# Designing a minibinder against Piscirickettsia GrpB

The target is GrpB from Piscirickettsia, annotated as a dephospho-CoA kinase, and the sequence used may represent one domain of it.

Target: MINLIPYNSSWPTLYQQEKIVLLKHINHWINTIEHIGSTSVPKLTAKPIIDILIGVESLKVADQYIIPTITKLNYSYIAKYEKELPERRYFQCLNHQRQHTHHIHLVETTSDFYKSHLLFRDYLRAHPRVAKQYAQHKLKLAPQFTDSNEYAQAKTHFIQETLRQARQ

Starting binder, 86 residues: QFLSAEELMAMSPEERQKYVSMLFKILFKSDGDEDDEEAQEIYKILLELAKAEAKAEKKKGKSSKQFAYLMASWGGDDADDDDFVQ

The predicted pose of the binder on its target:
């Protein structure tokens, strides 16, 4: 079930708190750490999940050192999508009620994933009208789908068109 | 006055994308108001198109690989993640 809630002004603080914890353990292996996804855009309706983008120079370092370290910080390493997206390492964190709280996306800073997710975030931050349309689009779509893949497909059209506009 | 999702699915993928891009250009100029009848009609068309495209993807094709890539890249933003339950 897709649970969208109004923007919570505490989401940036929750990101900063987790960033501090992560940097304490992995700072010397990474180049960047960023808040991405819908919770990183002011006033944007979203699932209350903090998406974190970690940029590295090489995934080899990540595979050897970062993955084991993040896994010890109450994250599960999710490898099932790597065939389709070999450039990303993905992690999920749950609270005591088994609800998702944080997702980590670990990629090389040169990857399309890195550039596109930051561009999408930055565009929505700079264009509140488009962010509002994205929220309305998600709100219209979410109750119409029982299949998460269909919902994600519908969102992909909006994301692709937003990126097309941002690259002009 | 807009084409239906069925009419859009009958188009070539290239023609369909151009039409969808035009629909989003209209939406991006809207305030997202629930009273905007044109925007509401566009949302309905996009919803029905998404359902039709998802059904076609189950039949595996060249777009399956691109769809899987987009799903892996963007599908986790707001989507339920039932895959964590193992």

The site is largely helical. The binder's second and third helices lie along the target's stretch from Arg129 to Gln165, while its fourth reaches toward target Leu85, Phe113 and His117 and ends in an acidic tail. All structures and binding effects here are computed, and none has been tested experimentally.

Each trial makes one or more swaps in the incumbent, the best binder so far.

Trial 1. With Glu53→Ala and Leu70→Ile in place, the binder is predicted to underperform the incumbent. Glu53 hydrogen-bonds to target His157 and packs against it, whereas the short alanine only grazes target Gln153. Ile70 keeps leucine's contact with target Thr156. Losing the histidine contact is the likelier cause, though the swaps are not separated.

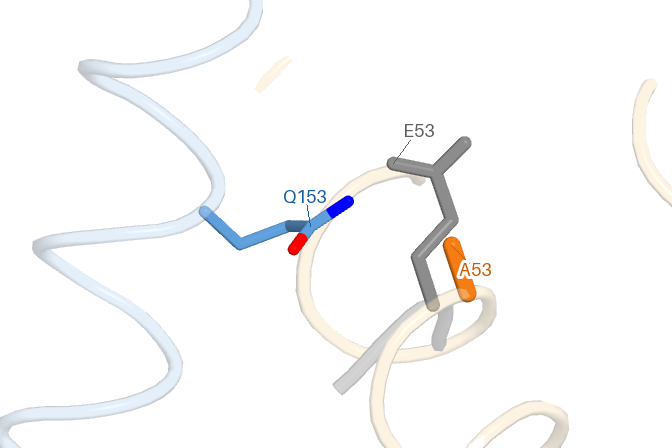
Glu53→Ala near target Gln153, with the old binder overlaid on the new pose, the old side chain gray, the new one orange and target residues blue. Here and below, any dashes link polar atoms that lie close in one sampled model; some don't hold up in repeat predictions, and the text doesn't count them.

Trial 2. Ala54→Val and Met71→Val probably tighten binding, according to the model. Ala54 touches only target Glu150, and the larger valine also reaches Phe145 and Gln153. Val71 retains methionine's packing on target Asn149 and Ala152 and adds Gln153. Compact, branched side chains may fit this surface well, but either swap could be responsible. Both enter the incumbent.

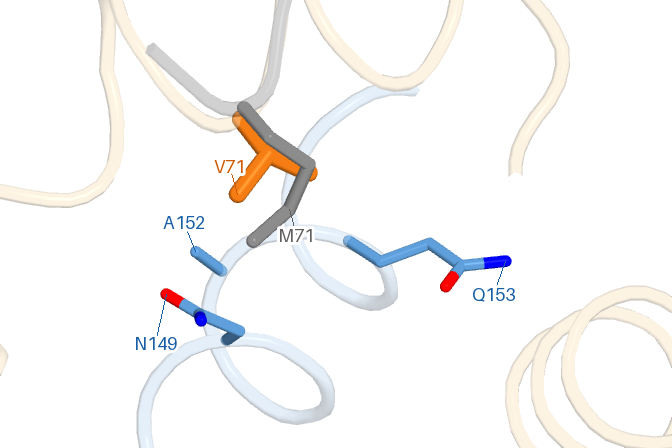
Met71→Val beside target Asn149, Ala152 and Gln153.

Trial 3. The binder bearing Ala72→Leu is expected to perform like the incumbent. Leucine keeps the packing on target Tyr81 and the backbone hydrogen bond to Arg88, while trading Leu85 for Glu84. The extra bulk seems to relocate contact without improving it, and Ala72 stays.

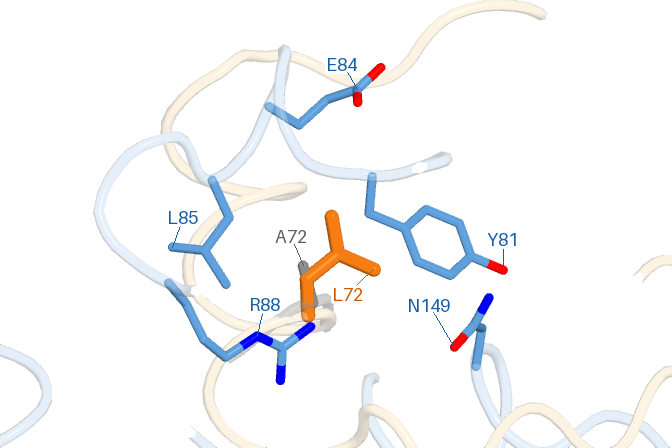
Ala72→Leu among target Tyr81, Glu84, Leu85, Arg88 and Asn149.

Trial 4. Asp33→Ser appears inconsequential for predicted binding. The aspartate sits in a loop and merely brushes target Lys132, and serine finds no lasting partner. There was probably little to lose here, and the incumbent stands.

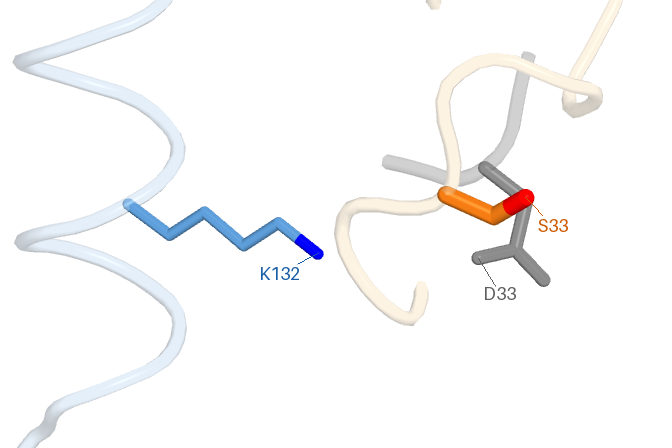
Asp33→Ser near target Lys132.

Trial 5. With Glu53→His, the binder is predicted to fall behind the incumbent. The new ring packs on target His157 and Gln153, but glutamate's hydrogen bond to His157 is gone. Alanine lost the same bond in trial 1, which suggests that packing cannot replace a carboxylate accepting a hydrogen bond here. Glu53 stays.

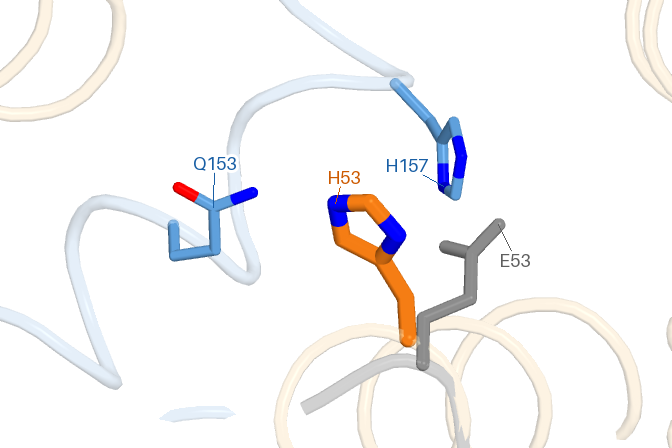
Glu53→His beside target Gln153 and His157.

Trial 6. Together, Lys51→Val, Leu70→Asn and Ser73→Met probably leave the modelled binder holding the target more tightly. Val51 still packs on target Gln144 but gives up lysine's hydrogen bond to it. Asn70 keeps the contact with target Thr156, and its amide adds a hydrogen bond to Gln153. Met73, like serine, packs on target Phe113 and bonds to His117 through its backbone. The new polar contact or methionine's greater nonpolar surface could be helping, but neither is isolated. All three swaps carry forward.

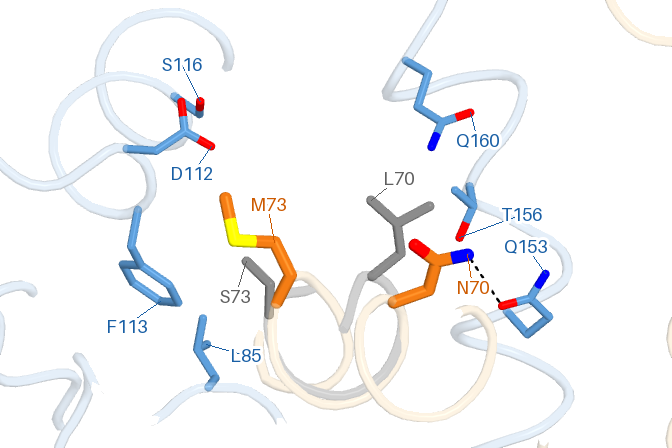
Ser73→Met and Leu70→Asn with target Leu85, Asp112, Phe113, Ser116, Gln153, Thr156 and Gln160.

Trial 7. The binder carrying Asp81→Glu is computed to match the incumbent. By now Asp81, in the tail, forms a salt bridge with target Lys47 and a hydrogen bond to Ser148. The longer glutamate holds neither. A flexible tail may gain little from any one pairing, and the swap is not kept.

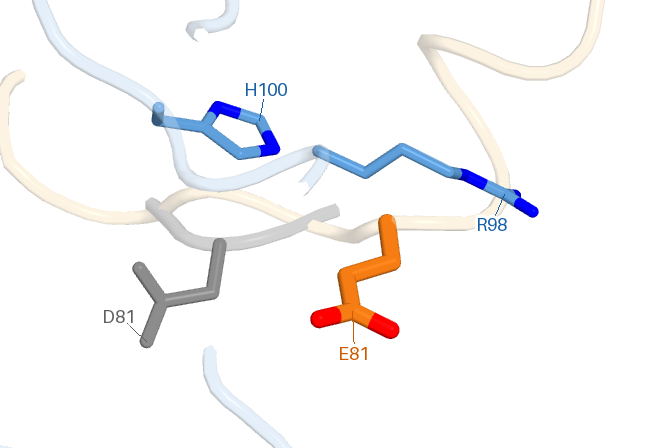
Asp81→Glu near target Arg98 and His100, with the old binder overlaid on the new pose.

Trial 8. Lys58→Arg and Asp83→Gly appear neutral for predicted binding. Arginine preserves lysine's salt bridge with target Glu150, so either positive side chain seems to serve. Position 83 only skims the target, at Ile78 and Gln92 before the swap and Asn149 after it. The incumbent is unchanged.

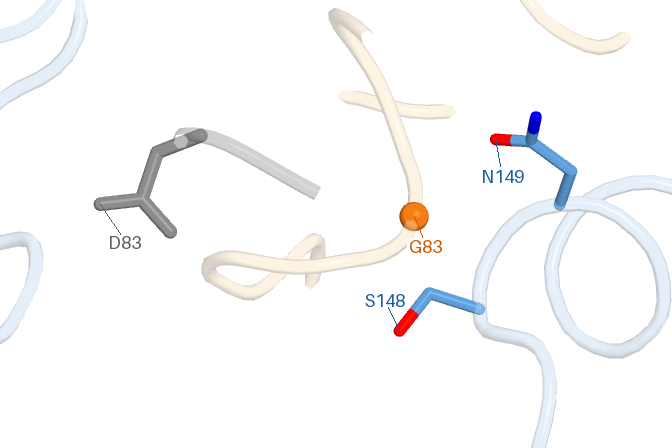
Asp83→Gly near target Ser148 and Asn149, with the old binder overlaid on the new pose.

Trial 9. With Val51→Lys and Val54→Ala restoring two starting residues, the binder is predicted to equal the incumbent. Lys51 only grazes target Gln144, where valine packed. Ala54 keeps target Glu150 but loses Phe145, which the binder's Ala50 now contacts. This hints that the earlier gains owe more to Val71 and to Asn70 or Met73, although the two reversions could offset each other. Both valines remain.

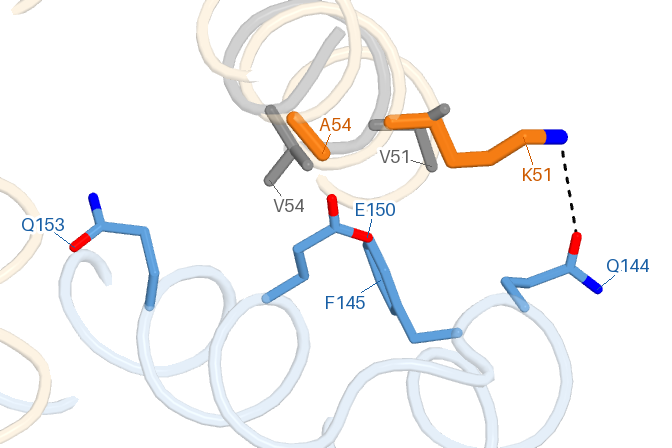
Val54→Ala and Val51→Lys beside target Gln144, Phe145, Glu150 and Gln153.

Trial 10. Gly75→Phe probably leaves binding just as tight, by the model's estimate. Glycine scarcely meets target Ala152, while the aromatic ring packs on Tyr90, Ser148 and Asn149. The contacts do not explain why this added packing brings no gain. Gly75 stays.

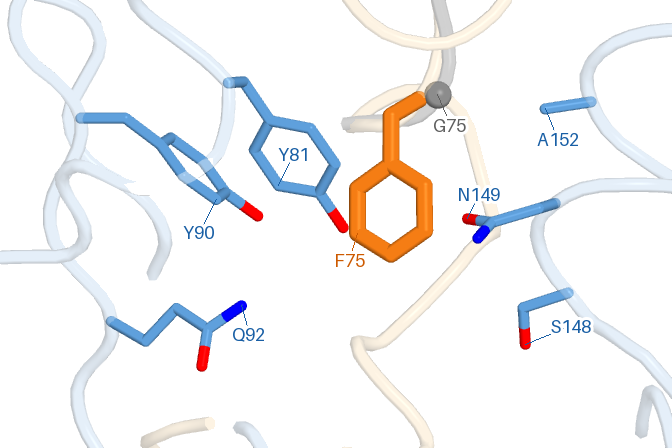
Gly75→Phe among target Tyr81, Tyr90, Gln92, Ser148, Asn149 and Ala152.

Trial 11. The binder bearing Ala68→Ser is expected to do as well as the incumbent. Both small side chains rest against target Glu84. Serine's hydroxyl makes no new hydrogen bond, which may be why it adds nothing, and alanine is retained.

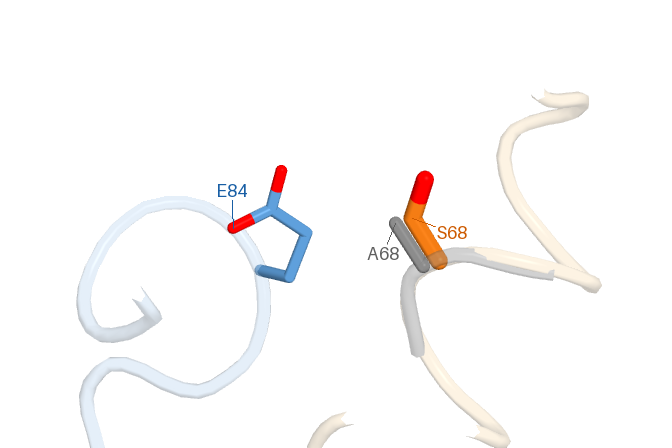
Ala68→Ser beside target Glu84.

Trial 12. The combination of Leu27→Phe, Phe28→Gly and Asp83→Asn appears detrimental to predicted binding. Phe28 spreads across target Val130, Phe158, Glu161, Thr162 and Gln165, and glycine keeps only its backbone hydrogen bond to Arg129. Phe27 packs on target Gln133 in place of a backbone hydrogen bond, while position 83 remains peripheral. Removing the ring from a partly hydrophobic patch is the likeliest cause, though glycine may also loosen the helix and no swap is tested alone. None is kept.

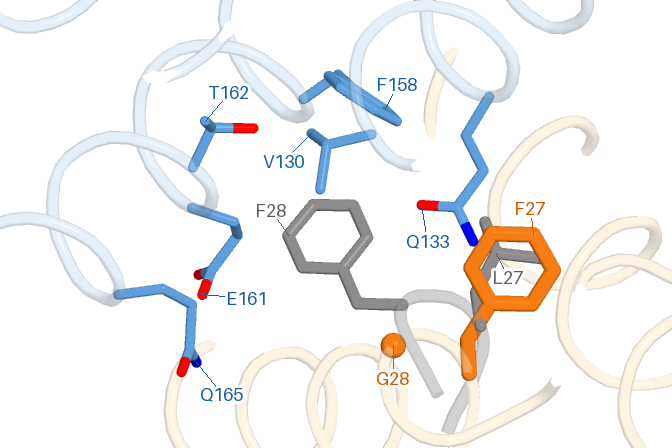
Phe28→Gly and Leu27→Phe with target Val130, Gln133, Phe158, Glu161, Thr162 and Gln165.

Trial 13. With Gln17→His and Asp78→Arg in place, the binder is predicted to match the incumbent. Position 17 shifts its hydrogen bond from target Glu161 to Arg164. Reversing the charge at 78 breaks salt bridges with target Lys138 and Lys155 and leaves only glancing contacts. The contacts do not reveal why that loss is tolerated. The incumbent stands.

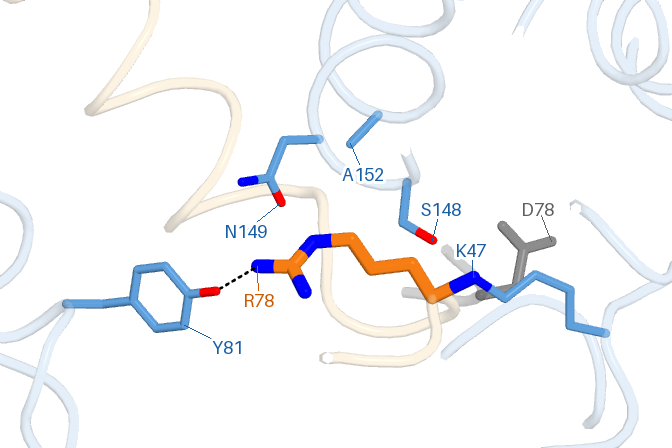
Asp78→Arg near target Lys47, Tyr81, Ser148, Asn149 and Ala152, with the old binder overlaid on the new pose.

Trial 14. Gly32→Gln and Ala50→Met probably weaken binding in the model. Gly32 makes a backbone hydrogen bond to target Gln136, which glutamine loses. Ala50 sits against target Ala154, and methionine extends to Leu141 and His157 as well. The loop may need glycine's flexibility, or methionine may crowd a close fit between helices. Both swaps are dropped.

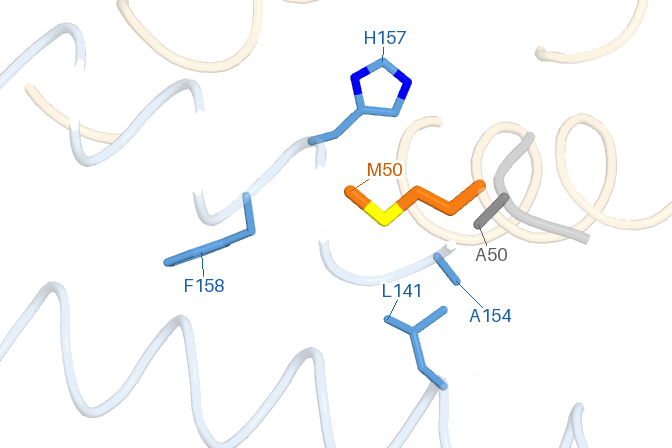
Ala50→Met among target Leu141, Ala154, His157 and Phe158.

Trial 15. The binder carrying Trp74→Phe is computed to perform like the incumbent. Tryptophan nestles against target Ser116, His117, Phe120, Ile159 and Leu163, while the smaller ring moves to Thr156 and Gln160. The new packing may compensate, so even this well-embedded tryptophan seems replaceable. It stays nonetheless.

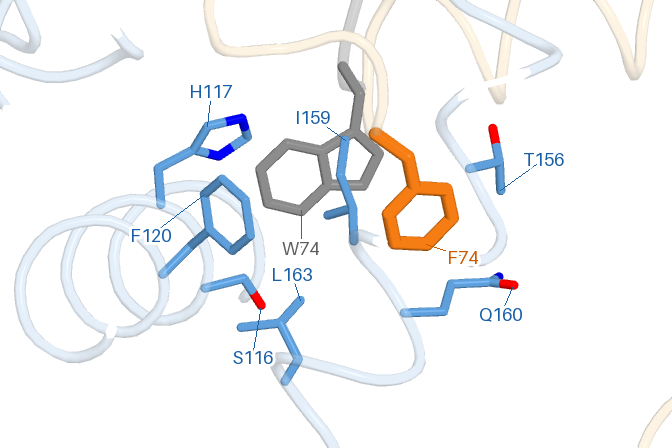
Trp74→Phe with target Ser116, His117, Phe120, Thr156, Ile159, Gln160 and Leu163.

Trial 16. Met73→Leu and Asp77→Glu appear to make no difference to predicted binding. Leucine keeps methionine's contacts with target Phe113 and His117 and adds packing on the latter. Asp77 hydrogen-bonds to target Ser38 and Tyr134 and pairs with Lys155, but lies close to the like-charged Asp51. Glutamate leaves all of these, so relief from repulsion may balance the lost bonds. Neither swap is adopted.

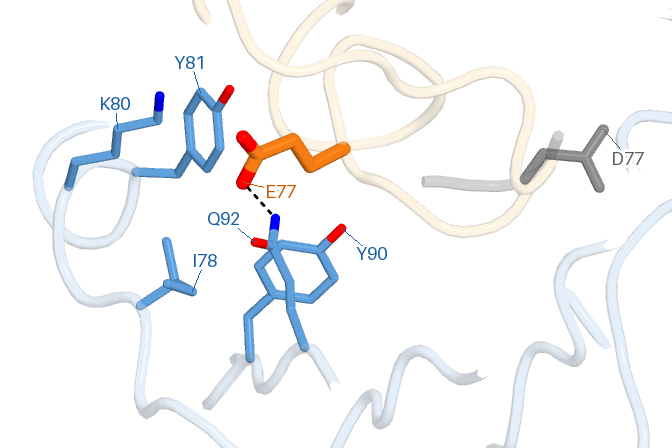
Asp77→Glu near target Ile78, Lys80, Tyr81, Tyr90 and Gln92, with the old binder overlaid on the new pose.

Trial 17. With Leu47→Val, the binder is predicted to outperform the incumbent. Both side chains pack on target Lys140, Leu141 and Gln144, so their partners alone do not explain the gain. The shorter valine may let the helix settle better: nearby, the binder's Tyr43 trades its hydrogen bond to target Gln136 for packing there and a bond to the backbone of Gln133. Val47 joins the incumbent.

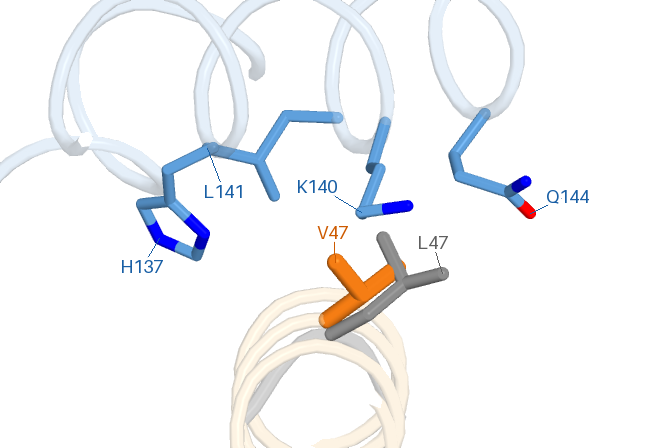
Leu47→Val beside target His137, Lys140, Leu141 and Gln144.

Trial 18. Lys25→Arg, Asp31→Glu and Ala68→Ile probably leave modelled binding as it was. Neither residue at 25 steadily touches the target, and Ile68 rests on target Glu84 as alanine and serine did. The longer Glu31 forms a salt bridge with target Arg129, which aspartate only brushed. However, the binder's Ser30 loses its hydrogen bond to target Gln133, possibly cancelling the benefit. The incumbent stands.

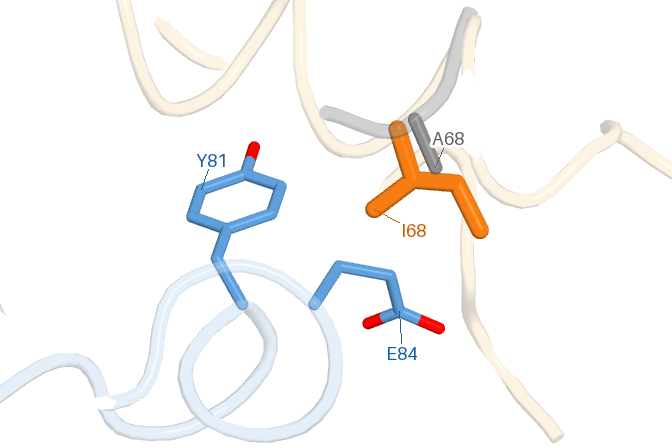
Ala68→Ile near target Tyr81 and Glu84.

The best design overall comes from trial 17 and carries Leu47→Val, Lys51→Val, Ala54→Val, Leu70→Asn, Met71→Val and Ser73→Met. It is predicted to bind far better than the starting binder, with a confidently modelled interface.

Final binder: QFLSAEELMAMSPEERQKYVSMLFKILFKSDGDEDDEEAQEIYKILVELAVAEVKAEKKKGKSSKQFAYNVAMWGGDDADDDDFVQ

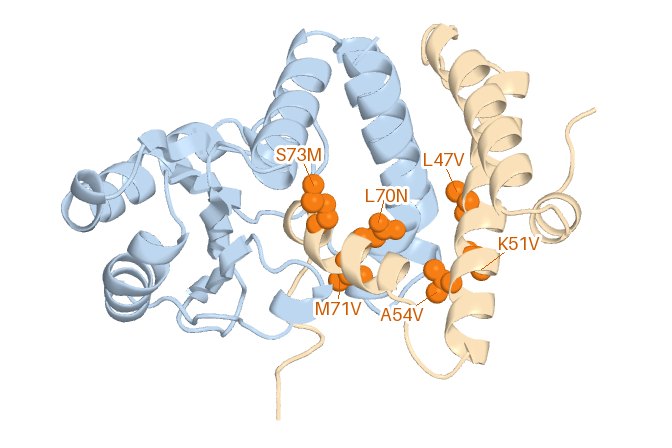
The final complex, with the target pale blue, the binder pale orange and side chains that differ from the start shown as orange spheres.

What does this target want? The predictions favor a hydrogen-bonding glutamate at binder position 53, facing target His157, and an aromatic ring at 28, over the patch around target Phe158. The binder's Phe24 and Tyr43 also pack broadly, though neither was varied. Compact side chains suit the helical surface, most clearly valine at 47 against target Leu141, and probably valine at 71 by target Asn149.

Asparagine at 70 and methionine at 73 are favored as part of a group, although the Asn70 hydrogen bond is absent from the final model. Leucine also seems to serve at 73, either tryptophan or phenylalanine at 74, and either lysine or arginine at 58. Positions 33, 68 and 72 and the acidic stretch from 77 onward tolerate the swaps tried singly or in neutral combinations.

The predictions argue against giving up the hydrogen bond at 53, stripping the ring from 28, or enlarging Gly32 and Ala50 together. They also give no reason to add bulk just to touch more of the target, since larger side chains at 68, 72 and 75 bring no computed gain.